Client: The target is a MafI family immunity protein from a viral metagenome: MKVTNTDLLKNRYKYSIDILEQNIVENHLDEKILLATQKLTPEFCVKYILDLDIEGGGEESYIFDVCYILGFQKHITEKELMDLIST

The starting antibody Fv, numbered sequentially along each chain, is: VH: EVQLVQSGAEVKKPGESLKISCKGSGYGSTLRSIGWVRQMPGKGLEWMGDIFLLLSDAYYSEKFKVQVTISADKSISTAYLQWSSLKASDTAMYYCARQKRVTRPELRYWGQGTLVTVSS VL: DIVMTQTPLSLSVTPGQPASISCRSSQSLLYSQGKNLLHWYLQKPGQSPQLLIYEASKRYEGVPDRFSGSGSGTDFTLKISRVEAEDVGVYYCMQSYSRPLTFGQGTKVEIK

A model of the two together, with the target as the first chain:
């Protein structure tokens, strides 16, 4: 099933995580639109959304930290995310 | 400073197996993907695939999907590239590179390369 | 697969003179809101590739300001305002818009 950013904007909480995962890379789904419109899982967020500045420095913005994600995804806890990123 | 350290050069015969490694250093290295890039003698760069270390989710270029296995050991922040049966045509330099994101991968940090020579 | 085409494939430059390398993609690399997922790398003789320019025009940390990138969509250019001896090597463009990631053929830059 093909899903676009326009589809996400028009259809809040409509698409399953499997459908979103099939489309995010191939159809270039926007991370903020996903966060604002769809119900995501902790694993999806860690793999596709979370952006920590691990390398340090540089000019890039990394706004998709844990706090930012939790602000949109109220069903996800900090513990769930932190447990996934710990080795 | 981020470093990717690859295993040493290999000289092999056709039909032998081989597993080469790429160890990432630095805090949070499992939250990144490691990509593999081949450079045949005198040729350009070819992306082979990548792996997201934390979840061991590998993705392959169609050209290489049957030829190699990409795997990871997240406990030591290491990615692997593996052949079950080498061919002479596998002779090449193999680089690993750290990709910032799964969706918009750019190859910021490169390993030193592993030269693989397969000859009878 | 997105095909990346570089021109020229070889370039001989007098030291201190400018150089320009073109990269064309078979489809648009324009991601959301003006980001072009096109990157430039230099592979010096005997070395690993190193990132020079990311997202078409952003200079990577530590890269001299004589290197600049421009372009959008399908047509991109790398410029070296004054070529120096340490700039010799093979330059590659690479797209990260869709998998598989693909490189241009490379442009070999030599000093006359």
């Amino acid at each position: 099933m093909k899903v676009t950013n326009t589809d996400l904007l028009k259809n809040r909480y409509k698409y399953s995580i499997d459908i979103l995962e099939q489309n995010i890379v191939e159809n270039h789904l926007d991370e903020k639109i996903l966060l604002a419109t769809q119900k995501l899982t902790p694993e999806f967020c860690v793999k596709y959304i979370l952006d920590l500045d691990i390398e340090g420095g540089g000019e890039e913005s990394y706004i998709f930290d844990v706090c930012y994600i939790l602000g949109f995804q109220k069903h996800i806890t900090e513990k769930e995310l932190m447990d996934l990123i710990s080795t | 400073e981020v470093q990717l350290v690859q295993s040493g050069a290999e000289v092999k015969k056709p039909g032998e197996s081989l597993k080469i490694s790429c160890k990432g250093s630095g805090y949070g290295s499992t939250l990144r993907s490691i990509g593999w890039v081949r450079q045949m003698p005198g040729k350009g760069l070819e992306w082979m695939g990548d792996i997201f270390l934390l979840l061991s989710d590998a993705y392959y270029s169609e050209k290489f999907k049957v030829q190699v296995t990409i795997s990871a050991d997240k406990s030591i922040s290491t990615a692997y590239l593996q052949w079950s049966s080498l061919k002479a045509s596998d002779t090449a330099m193999y680089y690993c590179a750290r990709q910032k994101r799964v969706t918009r991968p750019e190859l910021r940090y490169w390993g030193q390369g592993t030269l693989v020579t397969v000859s009878s | 697969d997105i095909v990346m085409t570089q021109t020229p494939l070889s370039l001989s430059v007098t030291p201190g003179q400018p150089a320009s390398i073109s990269c064309r993609s078979s489809q648009s690399l324009l991601y959301s809101q003006g980001k072009n997922l096109l990157h430039w790398y230099l592979q010096k003789p005997g070395q690993s590739p190193q990132l020079l320019i990311y997202e078409a025009s952003k200079r990577y940390e530590g890269v001299p300001d004589r290197f600049s990138g421009s372009g959008s969509g399908t047509d991109f250019t790398l410029k070296i305002s004054r070529v120096e001896a340490e700039d010799v090597g093979v330059y590659y463009c690479m797209q990260s818009y869709s998998r598989p990631l693909t490189f241009g053929q490379g442009t070999k830059v030599e000093i006359k």

Consultant: All structures and binding outcomes here are predictions, with no experimental measurements behind them.

Client: What does heavy Tyr59Ala do?

Consultant: Predicted binding is improved, making this the running best. Neither side chain at this CDR-H2 position holds a steady target contact, so the effect is presumably indirect. Heavy Lys100 gains a salt bridge to target Asp51, while heavy Thr103 loses target Ile24 and Glu31.

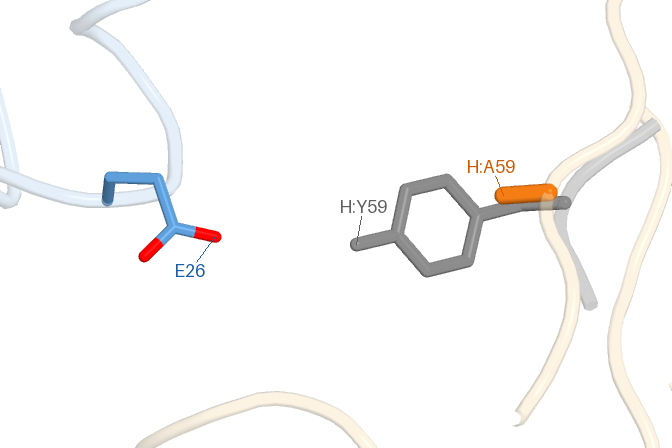
Heavy Tyr59Ala is shown with target Glu26, with the old side chain gray, the new one orange and target residues blue. Throughout, dashed lines are the polar contacts of just the one model drawn; the discussion ignores those that don't recur across predictions.

Client: And light Ser32Tyr?

Consultant: It scores below the running best. The CDR-L1 serine only grazes target Asp30, whereas tyrosine rests against target Asn5. That added contact doesn't explain the decline.

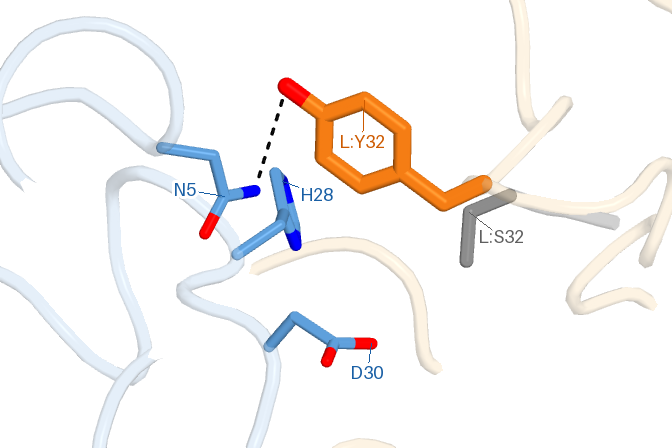
Light Ser32Tyr is shown with target Asn5, His28 and Asp30.

Client: What about heavy Leu55Phe?

Consultant: The swap is predicted to strengthen binding and is kept. In CDR-H2, both residues lie against target Glu43 and Lys47. Those charged side chains have hydrocarbon stems, which a broad aromatic ring probably covers better. Heavy Thr103 also regains target Ile24, though heavy Phe52 loses target Val46.

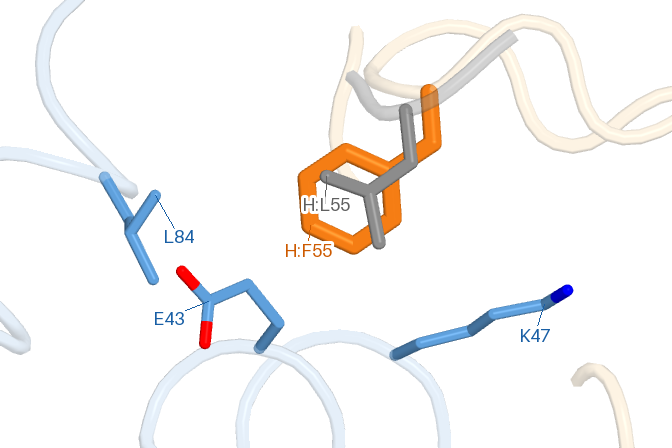
Heavy Leu55Phe is shown with target Glu43, Lys47 and Leu84.

Client: How does heavy Arg32Phe fare?

Consultant: Predicted binding is reduced. This CDR-H1 arginine forms a salt bridge with target Glu55, hydrogen-bonds to the backbone of target Leu52 and leans on target Ile54. Phenylalanine makes no lasting contact, likely because its ring supplies neither the charge nor the hydrogen-bond donors.

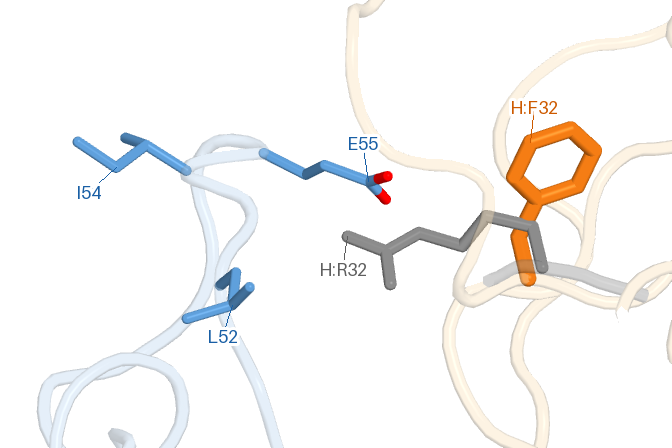
Heavy Arg32Phe is shown with target Leu52, Ile54 and Glu55.

Client: What happens with light Tyr97Leu?

Consultant: Predicted binding is essentially unchanged, so tyrosine stays. Either residue in CDR-L3 sits against target His28, suggesting that this contact doesn't require an aromatic ring.

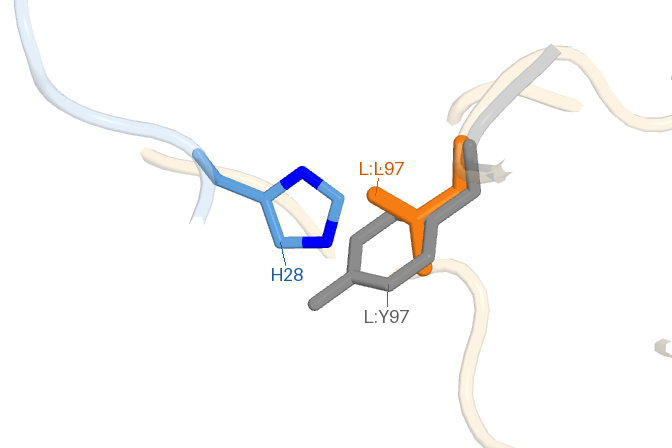
Light Tyr97Leu is shown with target His28.

Client: And heavy Thr30Ile + Arg32Lys + Phe55Leu + Lys100Tyr?

Consultant: That design scores far below the running best. Heavy Lys32 bonds to the backbone of target Leu50 but lacks arginine's salt bridge to target Glu55. In CDR-H3, heavy Tyr100 touches target Ser61, replacing lysine's salt bridge to target Glu59 and hydrogen bond to target Tyr62. Heavy Leu55 loses target Glu43, and heavy position 30 remains peripheral. Lost charge pairing plausibly contributes, but the swaps aren't separated here.

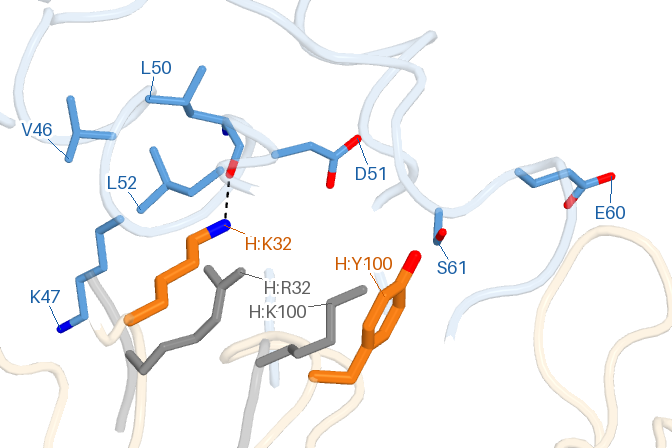
Heavy Lys100Tyr + Arg32Lys is shown with target Leu50, Asp51, Leu52, Glu60 and Ser61.

Client: What about heavy Gly28Leu + Phe52Arg + Phe55Asn + light Tyr97Gln?

Consultant: Predicted binding is greatly reduced. The antibody can't be placed reliably, so its new contacts are unknown. Previously, both heavy phenylalanines met target Lys47, heavy Gly28 skimmed target Ile54, and light Tyr97 met target His28. Replacing rings beside a lysine with a positive residue and a small polar one could be costly, though no single swap can be blamed.

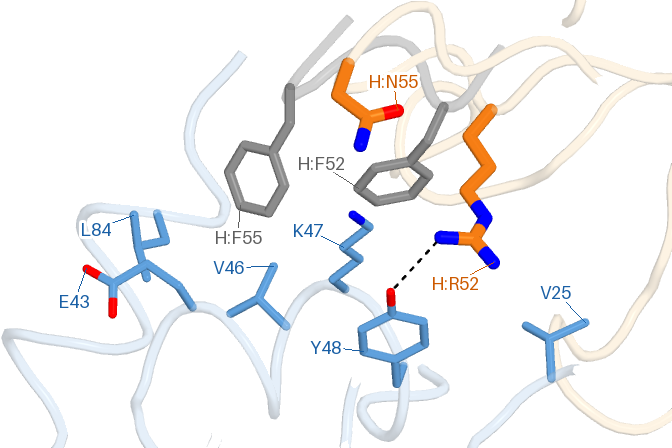
Heavy Phe52Arg + Phe55Asn is shown with target Glu43, Val46, Lys47 and Tyr48.

Client: And heavy Phe55Asn alone?

Consultant: It is predicted to weaken binding sharply. Asparagine loses target Glu43 and scarcely reaches target Lys47. The antibody shifts, and heavy Arg32 moves its backbone hydrogen bond from target Leu52 to Leu50. With phenylalanine above leucine and asparagine far behind, this position seems to reward a large nonpolar surface.

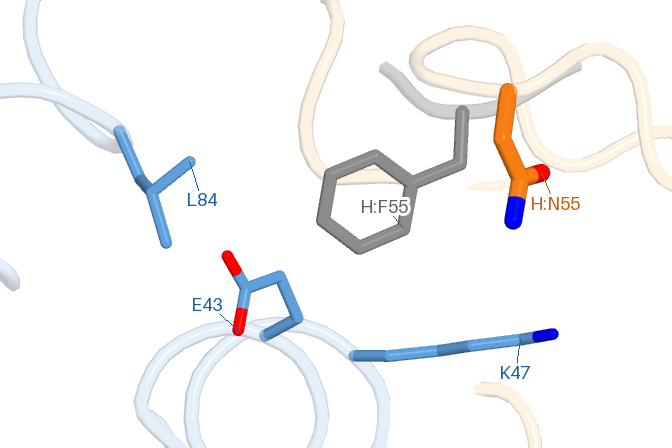
Heavy Phe55Asn is shown with target Glu43, Lys47 and Leu84.

Client: How does heavy Val102His compare?

Consultant: It scores below the running best. Both residues in CDR-H3 nestle against target Lys47 and Tyr48, and contacts even appear elsewhere, including heavy Phe52 with target Val46. The contacts don't account for the drop, but histidine may be too bulky or polar here.

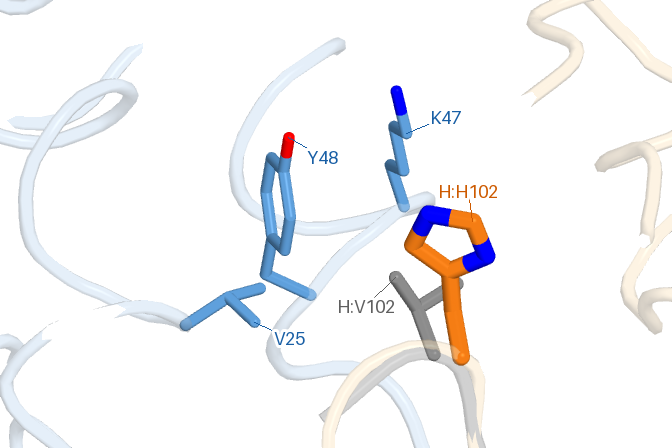
Heavy Val102His is shown with target Val25, Lys47 and Tyr48.

Client: What of heavy Gly28Asn + Phe52Pro + Leu54Ile + light Arg99Ser?

Consultant: Predicted binding is much reduced. Heavy Asn28 picks up target Leu52, but heavy Pro52 hardly reaches target Lys47, which phenylalanine covered. Heavy Ile54 stays marginal, and light Ser99 loses a faint contact with target Val25. Heavy Asp57 also stops lying against target Lys47, so a disturbed CDR-H2 is one possible cause.

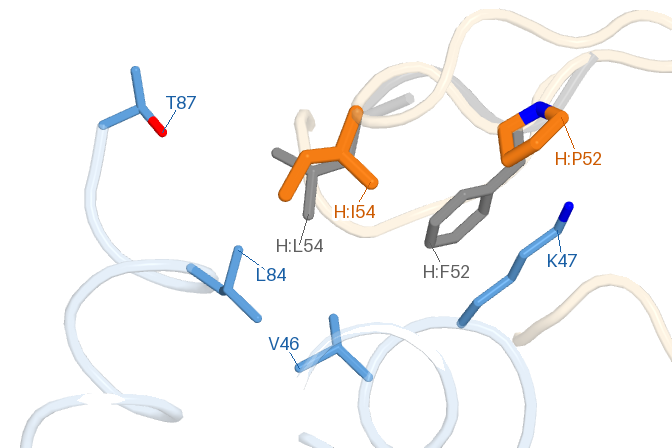
Heavy Leu54Ile + Phe52Pro is shown with target Val46, Lys47, Leu84 and Thr87.

Client: What does heavy Asp57Glu do?

Consultant: This swap is predicted to weaken binding. Both acids form a salt bridge from CDR-H2 to target Lys47, and glutamate even avoids aspartate's closeness to the like-charged target Glu21. The contacts leave the result unexplained, although a longer, more flexible side chain may cost more to hold in place.

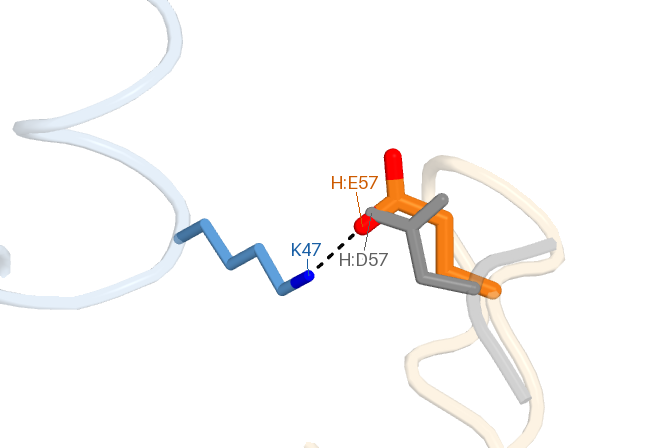
Heavy Asp57Glu is shown with target Lys47.

Client: And heavy Ala59Tyr + Val102Pro + Arg104Lys + light Tyr31Asn?

Consultant: This design scores above the running best and replaces it. Heavy Pro102 keeps valine's contacts with target Lys47 and Tyr48, and light Asn31 keeps tyrosine's with target His28. Heavy Lys104 gives up arginine's salt bridge to target Glu31 and just brushes target Glu60, while the restored heavy Tyr59 has no stable contact.

The pose shifts, bringing heavy Tyr27, Leu31 and Arg32 against target Leu52, though Arg32 loses its backbone hydrogen bond there. Proline might stiffen CDR-H3 in a useful shape, but the credit belongs to the combination.

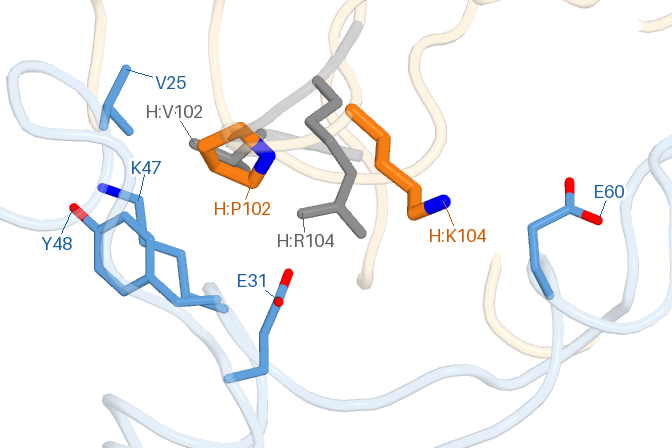
Heavy Val102Pro + Arg104Lys is shown with target Glu31, Lys47, Tyr48 and Glu60.

Client: How about light Gln33Lys?

Consultant: It scores about level with the running best, so glutamine stays. In CDR-L1, lysine trades a hydrogen bond to target Asp30 for a salt bridge to target Glu31 and contact with target His28. The gains and loss may simply cancel.

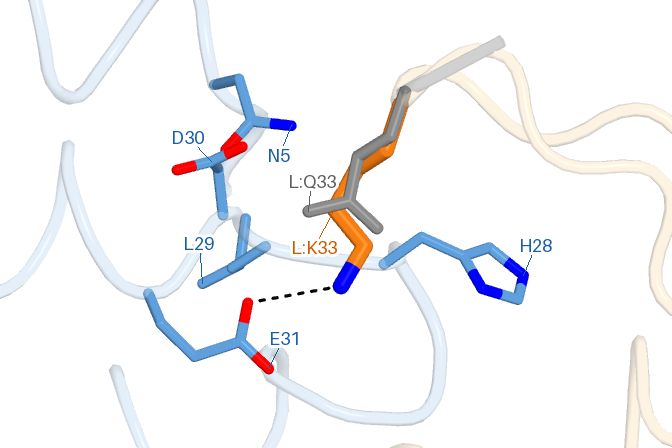
Light Gln33Lys is shown with target His28, Asp30 and Glu31.

Client: What about heavy Arg32Glu + Asp57Glu + Arg101Tyr + light Tyr60Ser?

Consultant: Predicted binding is severely reduced, and no trustworthy pose emerges. In the running best, heavy Arg32 pairs with target Glu55, heavy Arg101 pairs with target Glu31 and Asp51, and light Tyr60 covers target Glu55 and Gly56. Removing those arginines and adding an acid probably suits this acidic surface poorly, though each swap's share is unknown.

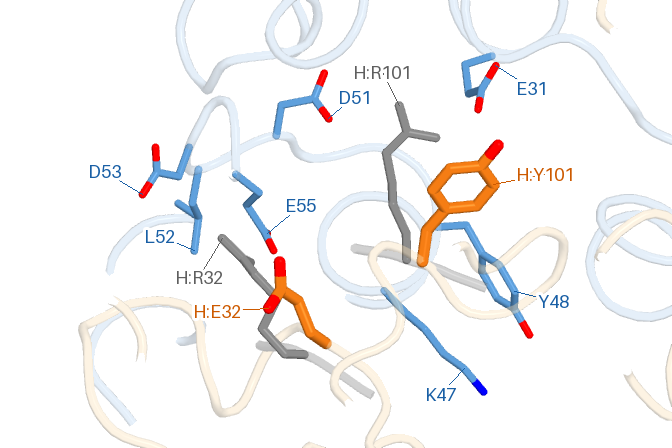
Heavy Arg101Tyr + Arg32Glu is overlaid on the earlier design's pose, with target Glu31, Asp51, Asp53 and Glu55.

Client: And light Tyr60Phe?

Consultant: Predicted binding is improved, and the swap carries forward. The CDR-L2 ring still lies across target Glu55 and Gly56. Tyrosine's hydrogen bond to the target Glu55 backbone disappears, while heavy Tyr109 gains one to the target Gly56 backbone. The ring appears to matter more than its hydroxyl, whose removal may let neighbors settle differently.

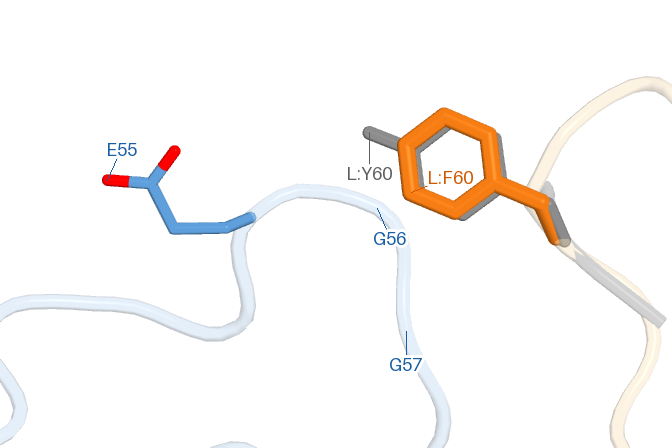
Light Tyr60Phe is shown with target Glu55, Gly56 and Gly57.

Client: What happens with heavy Pro102Met?

Consultant: The design scores far below the running best. Methionine still meets target Lys47 and Tyr48, but heavy Arg32 and Lys100 no longer press against target Glu55, and heavy Lys100 loses its bond to the target Asp53 backbone. New hydrogen bonds elsewhere don't compensate. Together with the histidine result, this suggests that a compact residue here helps keep the surrounding loops seated.

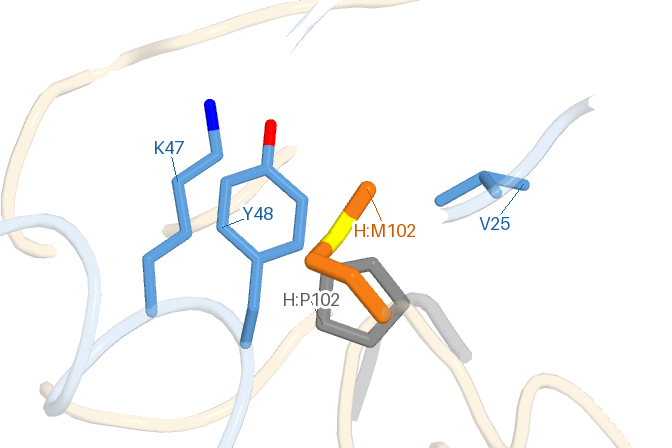
Heavy Pro102Met is shown with target Val25, Lys47 and Tyr48.

Client: How does light Glu61Ser fare?

Consultant: Predicted binding is about unchanged, and glutamate stays. Both CDR-L2 residues touch target Gly56 and hydrogen-bond to it backbone to backbone, which probably makes the side chain less important.

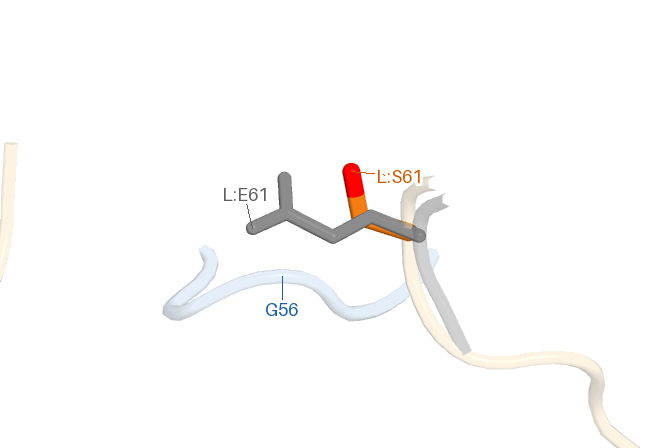
Light Glu61Ser is shown with target Gly56.

Client: And heavy Leu31His + light Ser32Ile + Tyr54Phe + Tyr97His?

Consultant: Together they are predicted to weaken binding greatly. Heavy His31 gains a backbone hydrogen bond at target Val46 but loses target Ile85, putting a polar ring on leucine's hydrophobic patch. Light Ile32 drops serine's hydrogen bond to target Asn5. In the framework, light Phe54 loses tyrosine's bonds to target Glu60 and the target Gly58 backbone. Light His97 preserves the contacts with target His28. Both the missing hydroxyls and the added polarity could contribute.

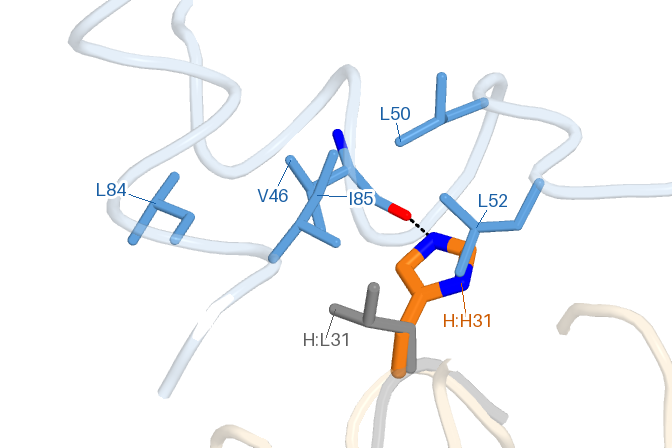
Heavy Leu31His is shown with target Val46, Leu50, Leu52 and Ile85.

Client: Which design ranks highest overall?

Consultant: The one carrying heavy Leu55Phe + Val102Pro + Arg104Lys + light Tyr31Asn + Tyr60Phe, with heavy position 59 back at tyrosine. It scores far above the start, and its interface is confidently predicted.

Its sequence is: VH: EVQLVQSGAEVKKPGESLKISCKGSGYGSTLRSIGWVRQMPGKGLEWMGDIFLLFSDAYYSEKFKVQVTISADKSISTAYLQWSSLKASDTAMYYCARQKRPTKPELRYWGQGTLVTVSS VL: DIVMTQTPLSLSVTPGQPASISCRSSQSLLNSQGKNLLHWYLQKPGQSPQLLIYEASKRFEGVPDRFSGSGSGTDFTLKISRVEAEDVGVYYCMQSYSRPLTFGQGTKVEIK

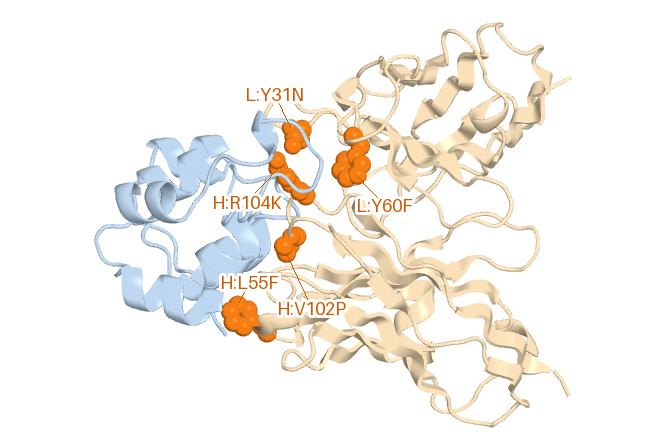
The whole complex shows the target in pale blue and the binder in pale orange, with side chains that differ from the start as orange spheres.

Client: What does this target want from a binder?

Consultant: The predictions favor positive charge facing the target's acidic Glu31, Asp51, Asp53 and Glu55, supplied by heavy Arg32, Arg98, Lys100 and Arg101. Of these, only Arg32 is supported by a swap made alone.

Around target Lys47, they favor a broad hydrophobic ring at heavy 55, aspartate over glutamate at heavy 57, and compact proline or valine at heavy 102. Over target Glu55 and Gly56, they prefer phenylalanine to tyrosine at light 60. Heavy Leu31 and Phe52 for nonpolar contact, and light Ser32 and Tyr54 for hydrogen bonding, also look worth keeping, though that evidence comes mostly from combined swaps. Light 33, 61 and 97 each tolerate the single swap described.

The predictions argue against removing those positive charges, putting a small polar residue at heavy 55, or adding bulk at heavy 102 or light 32. Extra contacts alone don't guarantee better predicted binding.